# An antibody Fv against 4-hydroxybenzoyl-CoA thioesterase

The binder covered a largely helical surface of 4-hydroxybenzoyl-CoA thioesterase from unclassified Hyphomicrobiales. Its heavy chain gathered around an adjacent arginine and phenylalanine, while its light chain lay over the end of a neighboring helix and the loop that followed.

Target sequence: MPHMHTVTIAWGDCDEAGLVFYPTYFYWMDSSFNFWLHELSLSQRILRARFAAHTPLVDAGARFMSPARYDDRLVIETSVESWSARSFRVRHRGASEGRPVFEGHEVRIWGVLDEDGRLKAAPVPSAFREALA

Starting Fv: VH: EVQLQESGPSLVKPSQTLSLTCSVTGDSITSDPWSWIRKFPGNKLEYMGYINVQGETYYHPSLKSRISITRDTSKNQYYLQLNSVTTEDTATYYCASDLRFVWGAGTTVTVSS VL: DIVLTQSPATLSVTPGDSVSLSCRASQSVGRALHWYQQKSHESPRLLIKYASTRASGIPSRFSGSGSGTDFTLSINSVETEDFGMYFCQQTRSLPYTFGGGTKLEIK

The predicted pose of the binder on its target:
């Protein structure tokens, strides 16, 4: 089930030309994913406490279809596009009043700390996969 | 399919230690966190604590001085130990996976002289 | 601790009636509110997770709604197997807490 994250674009989100500064879209993709986890009671703090786990980013990208400006309402749809044994691909689709603005992705690994504090890839737990399905 | 089954004594005397075992089948206990929950007479439920995939624990503050949750990964079991019990500890005890919403069958423990 | 208050404590109905059970949280739990059914001598059975998502195998006559502090479990056209205890659980903040329950009984 996709997560819907809504942002009203603030003055500080924009560049000198009055358009959303492109790194802000990556901030919003990260925020949308983590707010989704928070709603499921799987916040990053919970993942560490319950699973000894993190979801580090190993790839991210975006394609921009139209600009967004101060005071636009941007709705970001976030979902897991695909699952691998030790990683997963998150998809983001942003639109303003139905107008496509951007599409993006994040690839994250399921990382578990070993006793030496080193992060190692591990199989994605069924509980996590089922919650985001 | 993961299944949980509690085992242990049904009667414990006041001031003794209550010890219960949860046997897990269908998955490794190192792949998920596991919890203990109890239901008192009168249908009040209390979350007692959990053990995470690394063996670290959380305990309900009201029980923290008396409770211990441990595991044996080679037996695929985890355990509840509740020290210095009183009649107020009479309850049905469940092992559970909170994140999968799976509960064991429960075992009723009476604390009585 | 987040207190969950369920009402009514008892609900007496005839099979075929539709009913609503309330769970109110002392502070926001977002959508981290779950509904269970428990019949005599059985373990709790998940009905609804995350406020509104029906668990696998649960009949469509069960539905959940709400977010934040006010939550409702609805049973459309109660069947004889539906009688028993119903309780809510929050999983937003440790310690996780449960409501006091609503007993659904035959009138």

All structures and effects reported here came from computer prediction of the interface, not from measurement. Binder residues are marked heavy or light, and numbering runs sequentially along each chain.

## Heavy asparagine 52 to methionine

Heavy Asn52, in CDR-H2, hydrogen-bonded to the backbone of target Ala49 and rested against target Arg50. With methionine there, the mutant was predicted to bind far worse than the starting design, which remained the current lead. No reliable complex emerged. Methionine cannot replace the amide as a hydrogen-bond donor, and its extra length may also have fitted poorly.

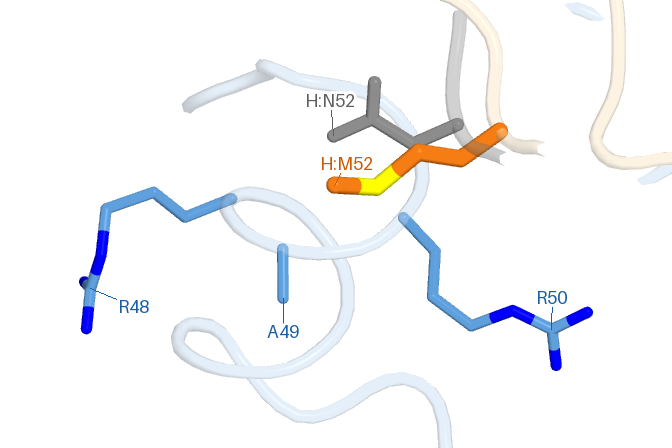
Heavy asparagine 52 to methionine, with the old side chain gray, the new one orange, and target Arg48, Ala49 and Arg50 blue. Dashes in these pictures mark polar contacts in a single prediction; the text counts only contacts that most of the models share.

## Light tyrosine 50 to glutamate

In CDR-L2, light Tyr50 lay against target Leu40 and hydrogen-bonded to its backbone. Glutamate was expected to hurt binding badly and was dropped. The binder could not be placed with confidence, but a small charged group was plausibly a poor substitute for a ring covering a leucine.

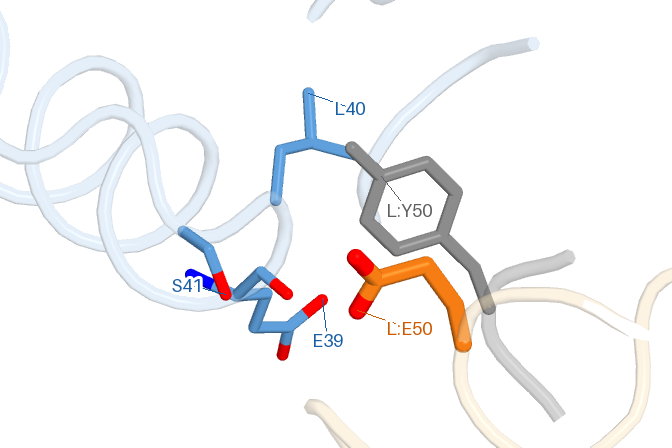
Light tyrosine 50 to glutamate, beside target Glu39, Leu40 and Ser41.

## Heavy tyrosine 50 to methionine and heavy leucine 99 to phenylalanine

Heavy Tyr50 in CDR-H2 leaned on target Arg50, and heavy Leu99 in CDR-H3 touched target Leu42 and Phe51. Replacing them with methionine and phenylalanine left predicted binding about the same, so the pair was not adopted.

Heavy Met50 still met target Arg50, and heavy Phe99 reached target Ile46 and Arg50 as well as the leucine's partners. Light Tyr50 gained contact with target Ala131, and light Leu94 with target Arg50. However, the salt bridge from heavy Asp98 to target Arg50 disappeared, as did the hydrogen bonds from heavy Gln54 and light Tyr50 to the target backbone. Added packing and lost polar contacts may have canceled out.

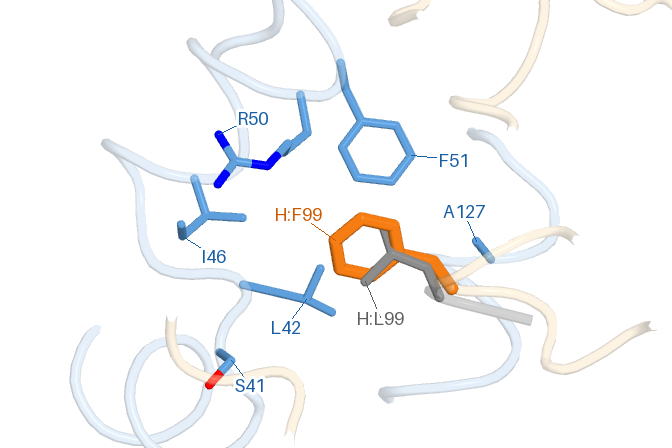
Heavy leucine 99 to phenylalanine, among target Leu42, Ile46, Arg50 and Phe51.

## Heavy aspartate 98 to tryptophan and heavy leucine 99 to tryptophan

Within CDR-H3, heavy Asp98 formed the salt bridge with target Arg50, while heavy Leu99 sat against target Leu42 and Phe51. The double tryptophan mutant was a much poorer predicted binder and was set aside. It gave no trustworthy binding geometry. Loss of the charge pair, crowding by two large rings, or both could have been responsible.

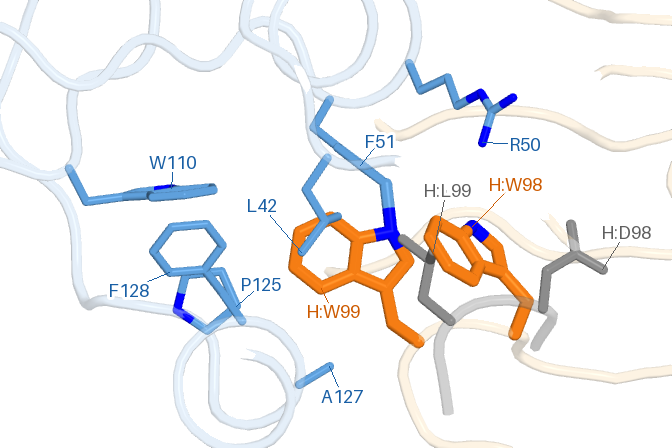
Heavy aspartate 98 to tryptophan and heavy leucine 99 to tryptophan, near target Leu42, Arg50, Phe51 and Ala127.

## Heavy glutamine 54 to leucine

Heavy Gln54 in CDR-H2 touched target Ala52 and hydrogen-bonded to the backbone of target Leu113. Leucine was expected neither to help nor to hurt, and the current lead stood. The new side chain packed against both residues, although the glutamine's hydrogen bond was gone, along with the backbone bond between heavy Val53 and target Arg50. Nonpolar contact apparently made up the difference.

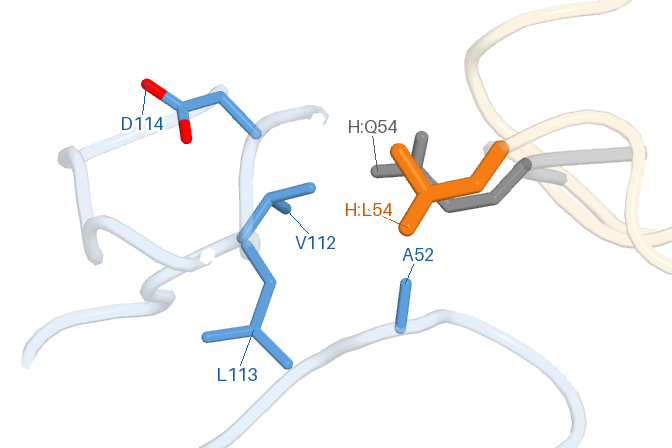
Heavy glutamine 54 to leucine, with target Ala52, Val112, Leu113 and Asp114.

## Heavy valine 53 to glutamate

Heavy Val53 joined CDR-H2 to target Arg50 through a hydrogen bond between their backbones, and it also contacted target Phe51. Glutamate was predicted to weaken binding sharply and was not kept. The arrangement of the complex became uncertain. A likely cause was the cost of pressing a carboxylate, which prefers water, against an aromatic ring.

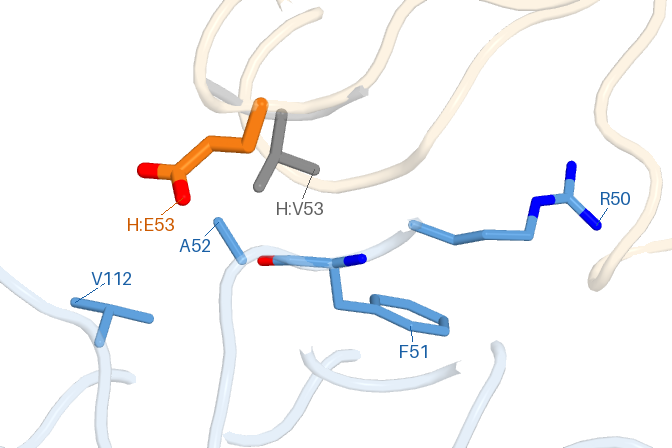
Heavy valine 53 to glutamate, near target Arg50, Phe51, Ala52 and Val112.

## Heavy tyrosine 50 to isoleucine

Heavy Tyr50 flanked target Arg50 in the current lead. The isoleucine mutant was predicted to bind far worse, so tyrosine stayed. There were no dependable new contacts to examine. Since methionine had been tolerated here, albeit alongside another change, a flat ring or flexible chain may be able to lie along the arginine in a way that short, branched isoleucine cannot.

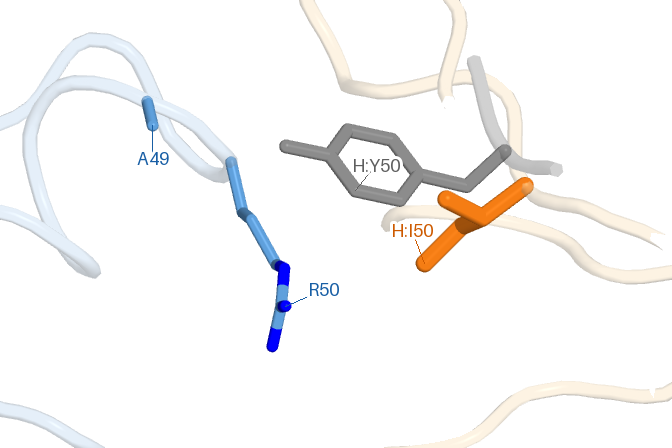
Heavy tyrosine 50 to isoleucine, next to target Ala49 and Arg50.

## Heavy leucine 99 to phenylalanine

Heavy Leu99, which touched target Leu42 and Phe51, was now changed to phenylalanine alone. This mutant was a better predicted binder and became the current lead.

The ring kept both contacts and added target Ile46 and Arg50, with nothing lost elsewhere. It probably filled this mostly hydrophobic patch more completely than leucine had. The comparison also suggested that heavy Met50 had offset the benefit in the earlier pair.

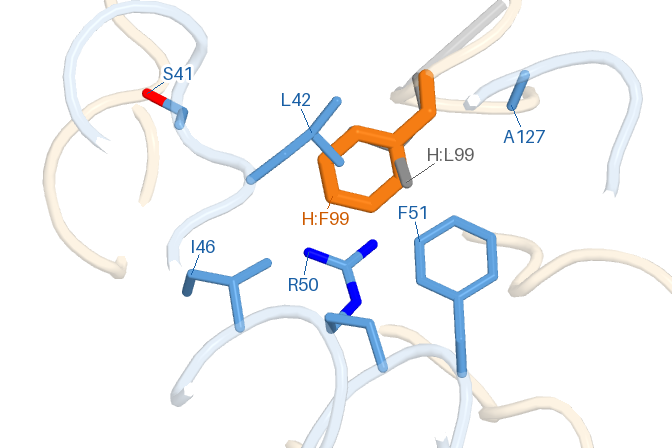
Heavy leucine 99 to phenylalanine, shown with target Leu42, Ile46, Arg50 and Phe51.

## Heavy proline 33 to glutamine

Heavy Pro33 in CDR-H1 nestled against target Arg50 and Phe51. Glutamine was expected to hurt binding severely and went no further. The prediction did not settle on a credible complex. Proline's compact ring may have both fitted this spot and held the loop in shape, which a long, flexible side chain would do poorly.

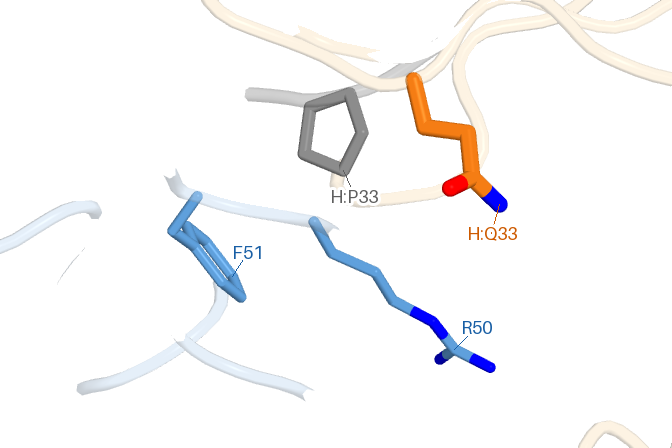
Heavy proline 33 to glutamine, beside target Arg50 and Phe51.

## Heavy aspartate 32 to tyrosine and light tyrosine 96 to leucine

Heavy Asp32 in CDR-H1 only grazed target Phe51 and Ala127, whereas light Tyr96 in CDR-L3 hydrogen-bonded to target Arg50. Together, the two changes were predicted to strengthen binding, and both entered the current lead.

Heavy Tyr32 packed against target Phe51, Pro125 and Ala127, and it hydrogen-bonded to target Ser126 and to the backbone there and at Ala127. Light Leu96 had no consistent contact with the target, while the backbone of light Arg92 gained a hydrogen bond to target Ser41. The new tyrosine's reach offered a plausible explanation, but neither change was tried alone, so the gain could be assigned only to the pair.

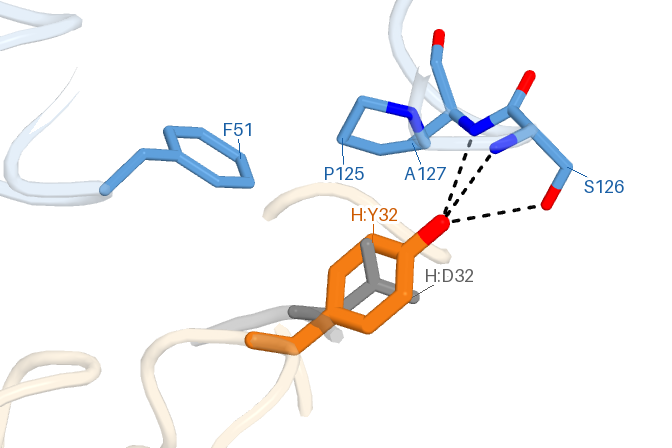
Heavy aspartate 32 to tyrosine, with target Phe51, Pro125, Ser126 and Ala127.

## Heavy serine 31 to threonine

Heavy Ser31 in CDR-H1 made only glancing contact with target Phe51. The threonine mutant was predicted to bind about as well as the current lead and was not carried forward. Its contact was just as marginal, so the added methyl group probably had little to engage.

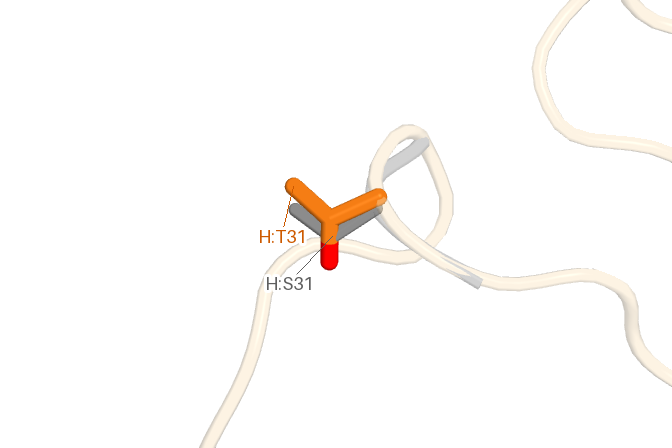
Heavy serine 31 to threonine, with no target residue near enough to be drawn.

## Heavy proline 33 to leucine and light threonine 91 to serine

Heavy Pro33 contacted target Arg50 and Phe51, and the backbone of light Thr91 in CDR-L3 hydrogen-bonded to target Ser41. Leucine and serine made a far poorer predicted binder, and neither was retained. The binder's position was too uncertain to interpret. The result was consistent with the need for proline suggested by the glutamine mutant, though the light-chain change may have contributed.

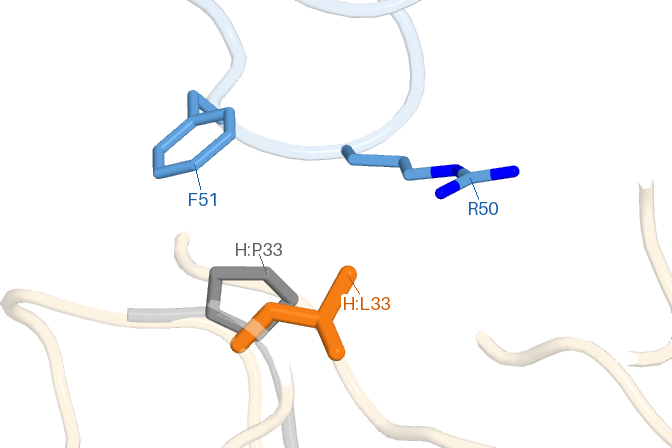
Heavy proline 33 to leucine, near target Arg50 and Phe51.

## Light glycine 30 to serine and light tyrosine 50 to glutamine

Light Gly30 in CDR-L1 brushed target Glu39, and light Tyr50 by now rested on target Leu40 and Ala131. The pair of changes was predicted to weaken binding, leaving the current lead in place.

Light Ser30 remained at the fringe of target Glu39, and light Gln50 scarcely reached target Leu40. Backbone hydrogen bonds from light Arg31 to target Glu39 and from light Arg92 to target Ser41 were lost. As with glutamate at light position 50, removing the ring probably cost useful packing, but an effect of the serine could not be excluded.

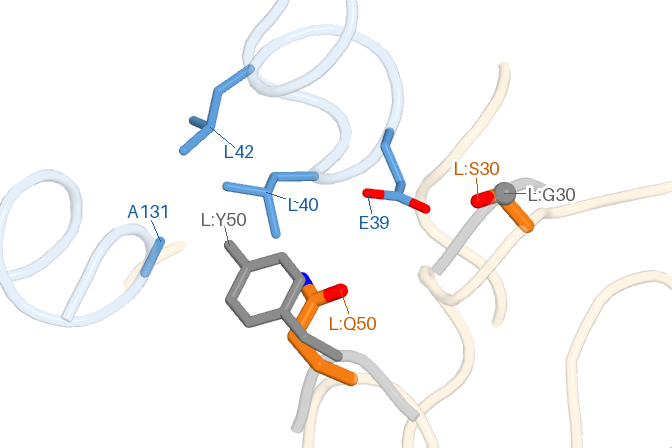
Light glycine 30 to serine and light tyrosine 50 to glutamine, with target Glu39, Leu40, Leu42 and Ala131.

## Light arginine 92 to methionine

Light Arg92 in CDR-L3 hydrogen-bonded to target His38 and, through its backbone, to target Ser41. With methionine, the Fv was predicted to bind far better, and it became the current lead.

Light Met92 lay against target His38 and Glu39. Nearby, light Ala32 gained contact with target Ser41, and light Thr91 now bonded to that serine through its side chain instead of its backbone. A flexible, uncharged side chain may have fitted the helix end more closely and let its neighbors settle around the adjoining loop.

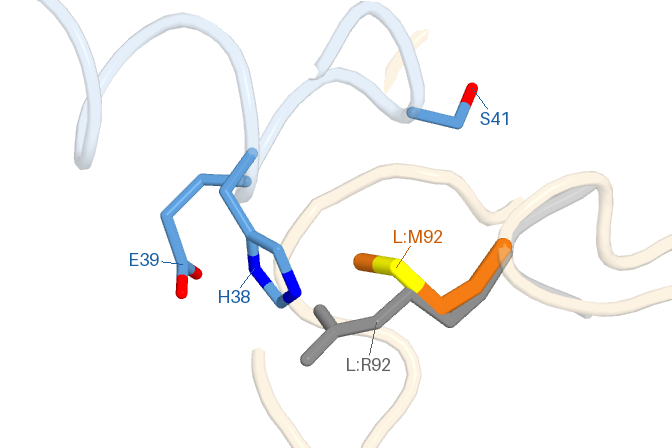
Light arginine 92 to methionine, beside target His38, Glu39 and Ser41.

## The changes carried forward

The best design combined heavy aspartate 32 to tyrosine, heavy leucine 99 to phenylalanine, light arginine 92 to methionine and light tyrosine 96 to leucine. It was predicted to bind far better than the starting Fv, and its interface was modeled with confidence.

Final Fv: VH: EVQLQESGPSLVKPSQTLSLTCSVTGDSITSYPWSWIRKFPGNKLEYMGYINVQGETYYHPSLKSRISITRDTSKNQYYLQLNSVTTEDTATYYCASDFRFVWGAGTTVTVSS VL: DIVLTQSPATLSVTPGDSVSLSCRASQSVGRALHWYQQKSHESPRLLIKYASTRASGIPSRFSGSGSGTDFTLSINSVETEDFGMYFCQQTMSLPLTFGGGTKLEIK

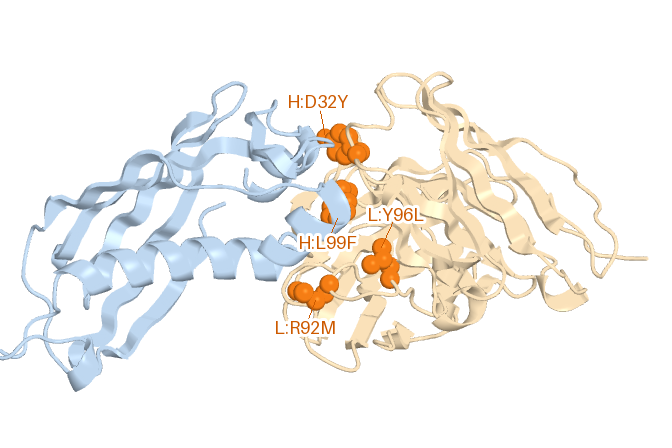
The whole final complex, with the target pale blue, the binder pale orange, and side chains that differ from the start as orange spheres.

## What the predictions favored

The predictions favored a close fit around target Arg50 and Phe51. Heavy Asp98 supplied a negative charge, heavy Tyr50 an aromatic face, heavy Asn52 a short hydrogen-bonding amide, and heavy Pro33 and Val53 compact nonpolar surfaces. Phenylalanine at heavy position 99 extended the packing to target Ile46.

Around that center, they favored methionine over arginine at light position 92, against target His38 and Glu39, and keeping light Tyr50 on target Leu40. Heavy Tyr32, reaching target Pro125 through Ala127, was favored in combination with light Leu96. Heavy positions 31 and 54 each tolerated the one substitution tried.

The predictions argued against negative charge at heavy position 53 or light position 50, methionine at heavy 52, isoleucine at heavy 50, paired tryptophans at heavy 98 and 99, and replacing heavy Pro33. Overall, they favored adding packing while preserving the heavy chain's contacts with target Arg50 and Phe51.